Substitutions in an antibody against ribosomal protein uS19c

The target is small ribosomal subunit protein uS19c from Cyanidium caldarium.

Target sequence: MSRSIKKGPYVHFKLLKNTNNLNLSNSKRVIKTWSRSSVILPSMVGHTIAVHNGKIHVPIFISDQMVGHKLGEFAFTRSFRSHAKIDKKIRK

Starting Fv, numbered sequentially along each chain: VH: EVKLEESGGGLVQPGGSLKLSCAASGFTISSADMSWVRQTPDKRLELVAATLGGGSYIYYPDSVKGRFTISRDRAKNTLYLQMSSLKSEDTAMYYCTRLEPGGGRVLAYWGQGTLVTVSA VL: DIVMTQSQKFMSTSVGDRVTVTCKASQNIFNQLAWYQQKPGQSPKGLIYSASTRASGVPDRFIGSGSGTDFTLTISNVQSGDLAEYFCQQGIILSLTFGAGTKLELK

Structure prediction before any mutation:
């Protein structure tokens, strides 16, 4: 409800277009995107969306419980925090 | 009935290459999401390759990226894993799997596995 | 990447007992958790998907529960055929990472 008031959640145009096209054609193709700030919409449920994490596109399997979350929340490595700390120390 | 049968495992020296095969029956492999999962001697399981969305997306973890290649032959209904620059840590039982939706992805079908041993 | 932790490597039980295997995800995976059973000399077999849904043919005594980061597999009325290794697996991102396994043994 609150996500859809007046302006709606941010979704990158190409991501929304690709999702809609795949839904119309009933296609299983993986959607690639760089848009970490896009919000997961109900129309995206059941799709695999590969979101760039700075190095690779991480395939995320979209379920109904994920609606309203941003794609970027799921596109980071297991050791991102600890790896980043180690990398900073090593570089120094 | 869905069946997956791996072959091509064996003993290989470090730096060597090996090509694994997975013959599929009971379904069309080109229409399915497929993967290879390995189990090392300590029993740990790791996804090492996947092909999704009719082949529109190919995945490899960092541990094998650049060394392993997943492919398929539609005419033979067969999935392959080409392995190169093999290391001792690649020693494992290699399983061919079919992925299914189910609140995420589930490895619904497994073959019996083929053993790869990398030893000098 | 998402780390799946099974804190107990071994669990001892007796036929007829109730045992609980635990699994913790390093981040919220909602209900996108599967359980696998592996008997000696066999391939892993799907047991539970979506955290709580039994795969076809799995007896009612296998009960999956949990969401978010904390998950359990409870086996009531343990049978000798349940003596196997149990693995959890996150299904939310394609790495499909597994826990290290919990081996259920007879006392």
């Amino acid at each position: 409800m609150s996500r859809s008031i007046k302006k709606g959640p941010y979704v990158h145009f190409k991501l929304l277009k690709n999702t809609n096209n795949l839904n119309l054609s009933n296609s299983k193709r993986v959607i690639k995107t760089w848009s970490r700030s896009s919000v997961i919409l109900p129309s995206m449920v059941g799709h695999t969306i590969a979101v760039h994490n700075g190095k690779i596109h991480v395939p995320i399997f979209i379920s109904d419980q994920m609606v309203g979350h941003k794609l970027g929340e799921f596109a980071f490595t297991r050791s991102f925090r600890s790896h980043a700390k180690i990398d900073k120390k090593i570089r120094k | 009935e869905v069946k997956l049968e791996e072959s091509g495992g064996g003993l290989v020296q470090p730096g060597g290459s090996l090509k694994l095969s997975c013959a599929a029956s009971g379904f069309t492999i080109s229409s399915a999401d497929m993967s290879w999962v390995r189990q090392t001697p300590d029993k740990r399981l790791e996804l090492v390759a996947a092909t999704l969305g009719g082949g529109s997306y190919i995945y490899y973890p960092d541990s094998v990226k650049g060394r392993f290649t997943i492919s398929r032959d539609r005419a033979k209904n067969t999935l392959y894993l080409q392995m190169s620059s093999l290391k001792s840590e690649d020693t494992a039982m290699y399983y061919c799997t079919r992925l299914e939706p189910g609140g995420g992805r589930v490895l619904a079908y497994w073959g019996q596995g083929t053993l790869v041993t990398v030893s000098a | 990447d998402i780390v799946m932790t099974q804190s107990q490597k071994f669990m001892s039980t007796s036929v007829g007992d109730r045992v609980t295997v635990t699994c913790k995800a390093s981040q919220n995976i909602f209900n996108q958790l599967a359980w696998y059973q592996q008997k000696p000399g066999q391939s892993p077999k799907g047991l539970i998907y979506s955290a709580s849904t039994r795969a076809s043919g799995v007896p009612d005594r296998f009960i999956g529960s949990g969401s978010g980061t904390d998950f359990t597999l409870t086996i009531s009325n343990v049978q000798s055929g349940d003596l196997a290794e149990y693995f959890c697996q996150q299904g939310i991102i394609l790495s499909l990472t597994f826990g290290a396994g919990t081996k259920l043994e007879l006392k």

All structures and binding effects here are computed predictions, not measurements.

Q: Do heavy Tyr57→Phe and Pro101→Leu sacrifice predicted binding strength?

A: Yes, the mutant falls below the incumbent, our starting design. Heavy Tyr57 packs against target Val30, Lys32, Ala50 and Pro59 and hydrogen-bonds to the target's His57 backbone. In the mutant the pose shifts, and neither new residue makes steady contact. Heavy Arg105 and light Gln32 also lose their hold on target Phe61.

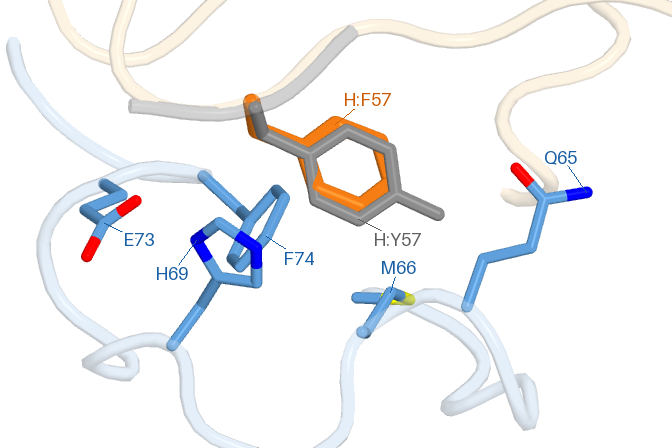
Heavy Tyr57→Phe, with the old binder laid onto the new pose and target Gln65, Met66, His69 and Phe74 drawn (old side chain gray, new orange, target blue). Here and below, any dashes link polar atoms that lie close in one sampled model; the discussion ignores those that don't recur across predictions.

Q: In your view, do heavy Leu99→Ile and Pro101→Leu improve modelled binding?

A: No, they make it worse. Heavy position 99 has no steady contact either way, while Leu101 reaches target Phe61, which proline does not. These contacts leave the decline unexplained.

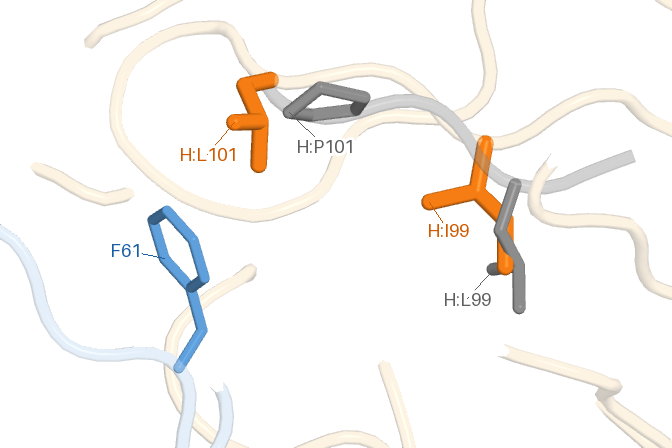
Heavy Pro101→Leu and Leu99→Ile, with target Phe61.

Q: True or false: heavy Tyr57→Leu with light Phe30→Tyr makes a weaker predicted binder.

A: True, far weaker, with no reliable pose. Leucine removes the ring lying against target Val30 and Pro59. Tyrosine adds a hydroxyl where light Phe30 nestles among target Gln65, Met66, His69 and Phe74. Either could spoil the fit.

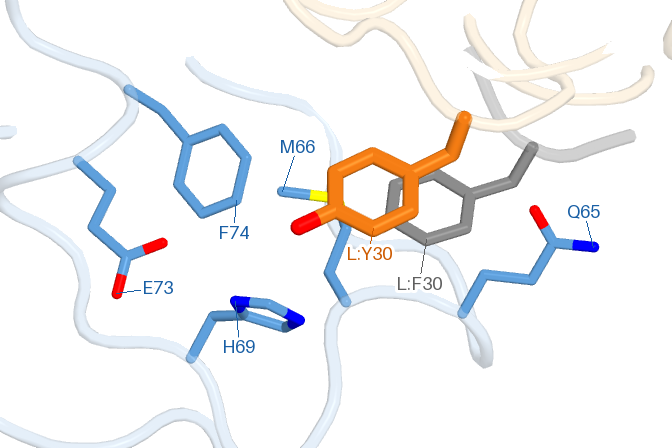
Light Phe30→Tyr, with target Gln65, Met66, His69 and Phe74.

Q: Do heavy Arg105→Lys and light Phe30→Tyr cost binding strength?

A: Yes, predicted strength drops. Heavy Lys105 still meets target Phe61 but lacks arginine's hydrogen bond to target Thr48. The antibody docks differently, with light Tyr30 against target Ala50, His57 and Pro59. Both Tyr30 mutants fare poorly, suggesting that the original site prefers a ring without a hydroxyl.

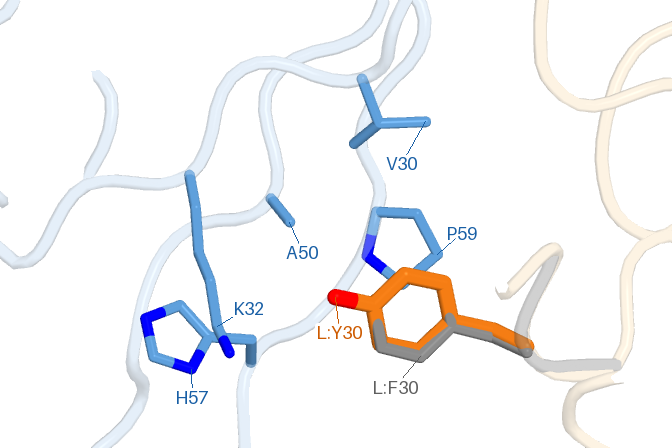
Light Phe30→Tyr, with the old binder laid onto the new pose and target Ala50, His57 and Pro59 drawn.

Q: Would you expect heavy Asp33→Asn and light Leu96→Ala to make the antibody stick better?

A: No, predicted binding is much worse, and the model cannot place the antibody with confidence. Heavy Asp33 only grazes target Lys28, as light Leu96 does target Phe61. Such faint contacts explain little, though the lost charge or hydrophobic bulk may matter.

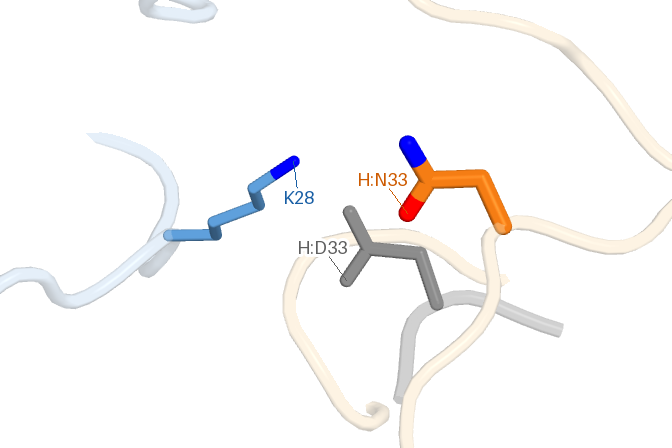
Heavy Asp33→Asn, with target Lys28.

Q: True or false: heavy Leu52→Tyr with light Gln32→Tyr weakens computed binding.

A: True, severely, and no dependable pose emerges. Heavy Leu52 sits against target Val30 and Phe61, while light Gln32 hydrogen-bonds to target Ser63 and the Phe61 backbone. The larger rings may crowd this region.

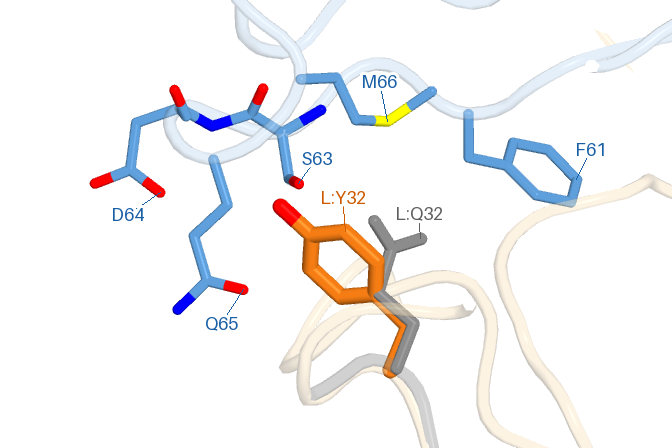
Light Gln32→Tyr laid onto the incumbent's pose, with target Phe61, Ser63 and Met66.

Q: Is strength sacrificed by heavy Ser31→Gly and Asp33→Thr?

A: Yes, the predicted loss is large and the docking uncertain. Both original residues merely brush target Lys28, so contacts offer little explanation. This is another poor mutant lacking heavy Asp33, whose charge may suit this basic target, but neither mutant isolates it.

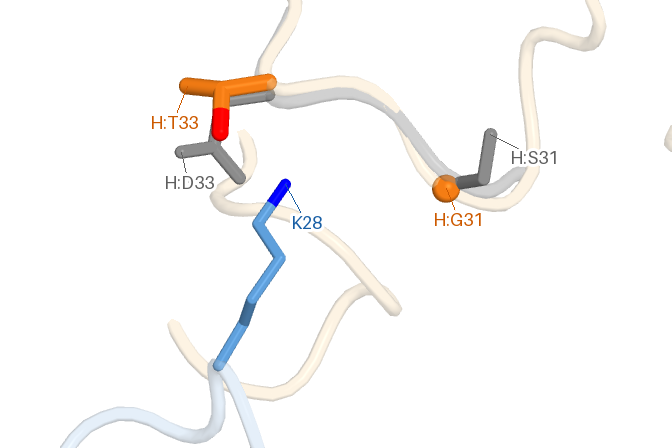
Heavy Asp33→Thr and Ser31→Gly laid onto the incumbent's pose, with target Lys28.

Q: What is your view of light Gln32→Leu with Gly91→Arg: does the antibody stick better?

A: No, predicted binding stays roughly level, and the incumbent stays. Light Leu32 rests against target Ser63 without glutamine's hydrogen bonds. Light Arg91, like glycine, hardly reaches target Phe61, but light Leu96 now packs there. Added packing may offset the lost bonds.

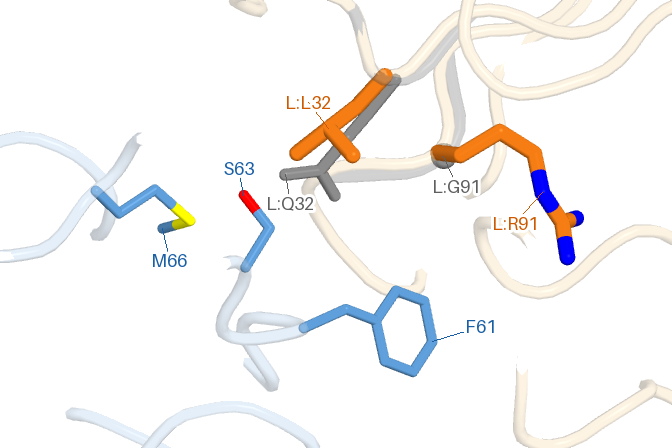
Light Gln32→Leu and Gly91→Arg, with target Phe61, Ser63 and Met66.

Q: True or false: heavy Ala32→Pro with light Leu94→Glu lowers predicted affinity.

A: True, sharply, leaving no trustworthy pose. Light Leu94 lies against target Pro59 and Phe61 and forms a backbone hydrogen bond with that proline. A carboxylate probably suits this nonpolar surface badly. Heavy Ala32 has no steady contact, but proline could distort its loop.

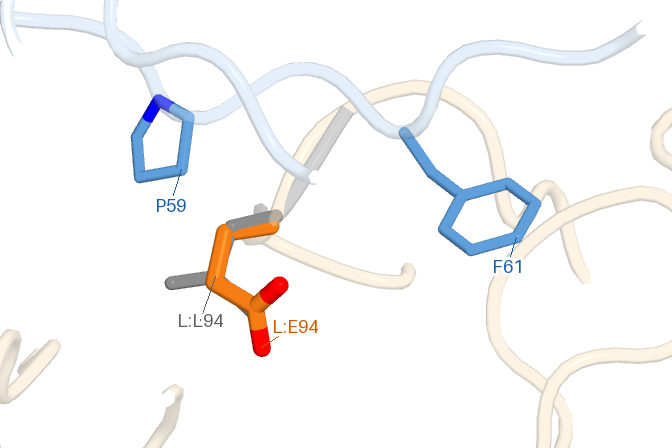
Light Leu94→Glu, with target Pro59 and Phe61.

Q: Do heavy Tyr57→Phe and Arg105→Pro sacrifice binding strength?

A: No, predicted strength improves, and this mutant becomes the incumbent. Heavy Phe57 keeps tyrosine's packing partners and now packs against target His57 instead of hydrogen-bonding to it. Heavy Pro105 retains target Phe61 but gives up the bond to target Thr48. Proline may stiffen the CDR-H3 loop helpfully, though neither substitution is tested alone.

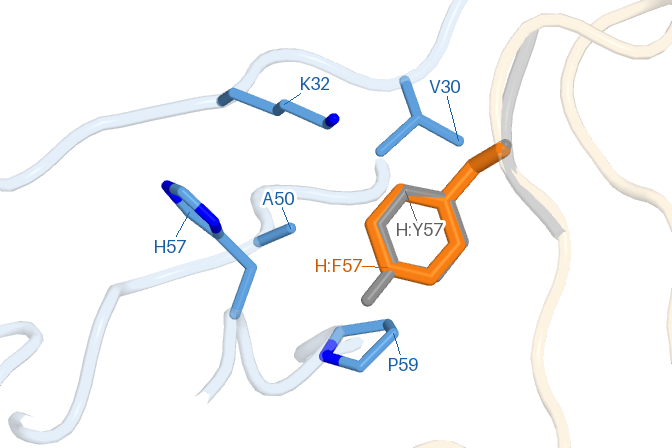
Heavy Tyr57→Phe, with target Val30, Lys32, Ala50, His57 and Pro59.

Q: Would you say heavy Phe57→His and light Ile92→Phe improve the modelled grip?

A: No, it is far worse, without a credible pose. Histidine puts a smaller, polar ring where heavy Phe57 covers target Val30, Ala50 and Pro59. Light Ile92 makes a backbone hydrogen bond with target Phe61 and, in the starting design, packs against target Met66 and Phe74, where phenylalanine may be too bulky.

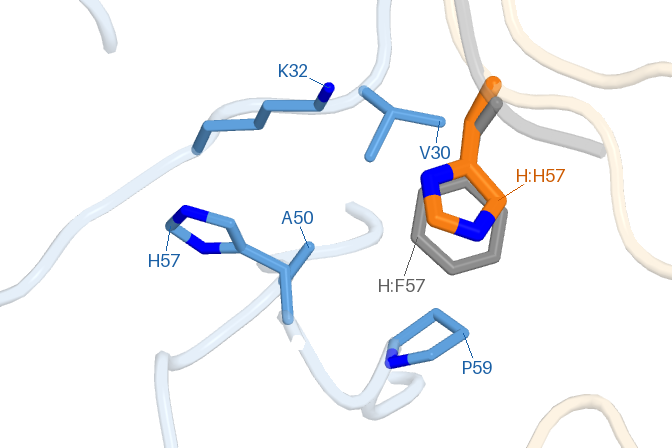
Heavy Phe57→His, with target Val30, Lys32, Ala50, His57 and Pro59.

Q: True or false: heavy Ser56→Phe with light Leu94→Ile makes a weaker predicted binder.

A: True, it becomes weaker. Heavy Ser56 touches target Arg29 and hydrogen-bonds to the target's Val30 backbone, whereas phenylalanine only packs against target Val30 and Lys32. Light Ile94 preserves leucine's contacts, and light Ile2 gains target Phe76. The lost serine bond is therefore the likelier cause.

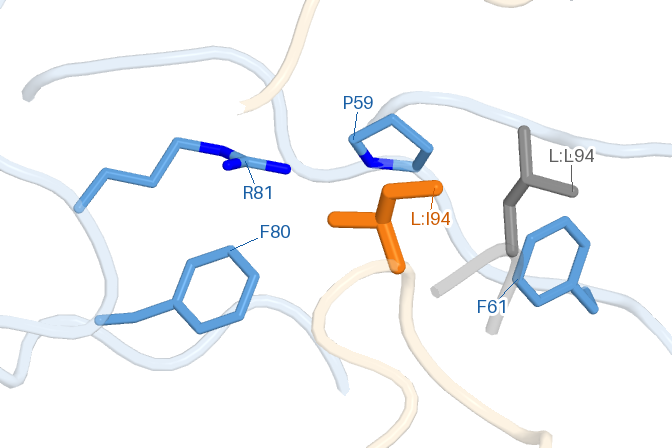
Light Leu94→Ile, with target Pro59 and Phe61.

Q: Do heavy Pro101→Leu and Ala108→Asp give up binding strength?

A: No, predicted strength rises, and both join the incumbent. Heavy Leu101 adds hydrophobic packing against target Phe61, while position 108 makes no steady contact before or after. Light Asn31 and Ile92 lose packing against target Gln65 and Phe74, respectively. Leu101 also appears in the first two mutants, which fare worse, so any benefit seems to depend on its companions, perhaps heavy Pro105 or Asp108.

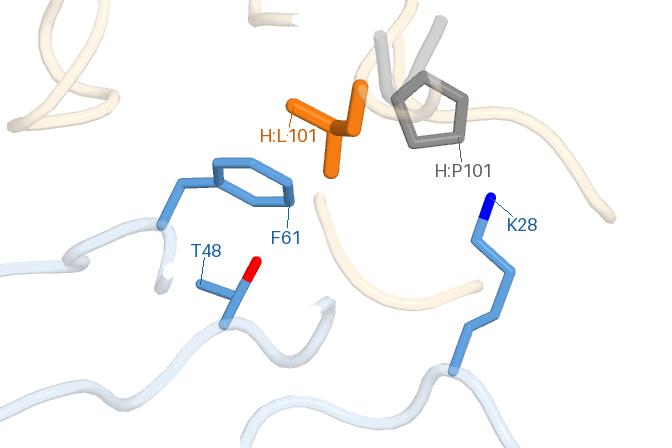
Heavy Pro101→Leu, with target Lys28, Thr48 and Phe61.

Q: In your judgment, do heavy Pro105→Val and light Leu94→Gln make the antibody stick better?

A: No, predicted binding is much poorer and the pose unresolved. Valine removes the rigid proline beside target Phe61. Glutamine puts a polar group where light Leu94 now packs against target Thr48, Pro59 and Phe61. Together with the glutamate mutant, this suggests that light position 94 needs a hydrophobic side chain.

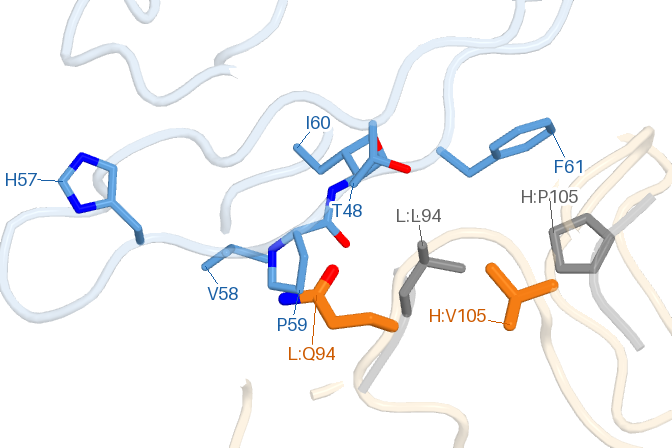
Light Leu94→Gln and heavy Pro105→Val laid onto the incumbent's pose, with target Thr48, Pro59 and Phe61.

Q: True or false: light Gln32→Thr with Ile93→Gly weakens modelled binding.

A: True, by a wide margin. In the incumbent, light Gln32 only skims target Ser63, and light Ile93 packs against target Val58. The mutant adopts another pose, with Thr32 against target Pro59 and the Gly93 backbone hydrogen-bonded to target Thr48. Glycine may both remove a hydrophobic anchor and loosen CDR-L3.

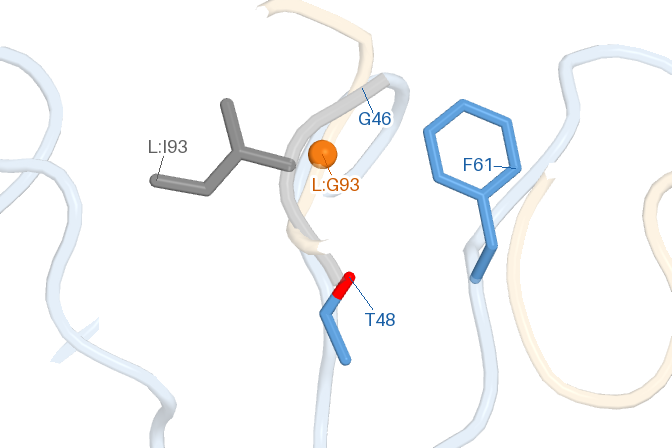
Light Ile93→Gly, with the old binder laid onto the new pose and target Gly46, Thr48 and Phe61 drawn.

The best design carries heavy Tyr57→Phe, Pro101→Leu, Arg105→Pro and Ala108→Asp. It is predicted to bind far better than the start, with a confidently modelled interface.

Final sequence: VH: EVKLEESGGGLVQPGGSLKLSCAASGFTISSADMSWVRQTPDKRLELVAATLGGGSFIYYPDSVKGRFTISRDRAKNTLYLQMSSLKSEDTAMYYCTRLELGGGPVLDYWGQGTLVTVSA VL: DIVMTQSQKFMSTSVGDRVTVTCKASQNIFNQLAWYQQKPGQSPKGLIYSASTRASGVPDRFIGSGSGTDFTLTISNVQSGDLAEYFCQQGIILSLTFGAGTKLELK

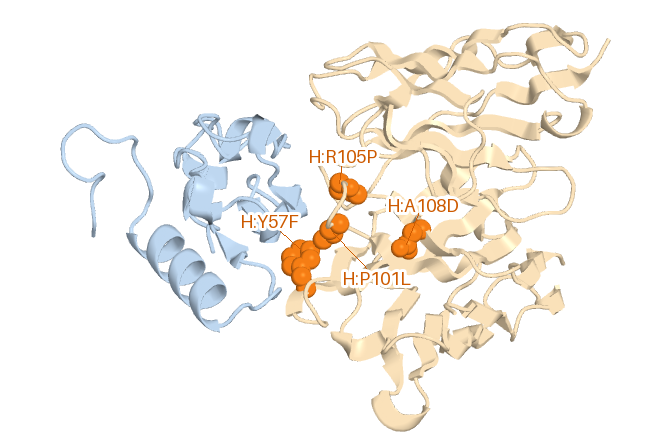
The final complex, with the target pale blue, the binder pale orange and side chains that differ from the start as orange spheres.

The predictions favor hydrophobic cover for the target strand around Pro59 and Phe61. Heavy Leu101, heavy Pro105 and light Leu94 surround target Phe61, while heavy Leu52, Phe57 and Tyr59 join light Leu94 at target Pro59. Light Ile93 covers target Val58, and light Phe30 fills the site by target Met66 and Phe74. Light Ile92 and Leu94 hydrogen-bond to the strand backbone to backbone. At the edges, heavy Ser56 bonds to the target's Val30 backbone, the light Asn31 backbone bonds to target Gln65, and heavy Asp62 forms a salt bridge with target Lys55.

The predictions disfavor polar side chains at light 94, tyrosine at light 30, glycine at light 93, leucine or histidine at heavy 57, new rings at heavy 52, heavy 56 or light 92, and loss of heavy Asp33. Every mutant pairs substitutions, so each single-position preference remains an inference.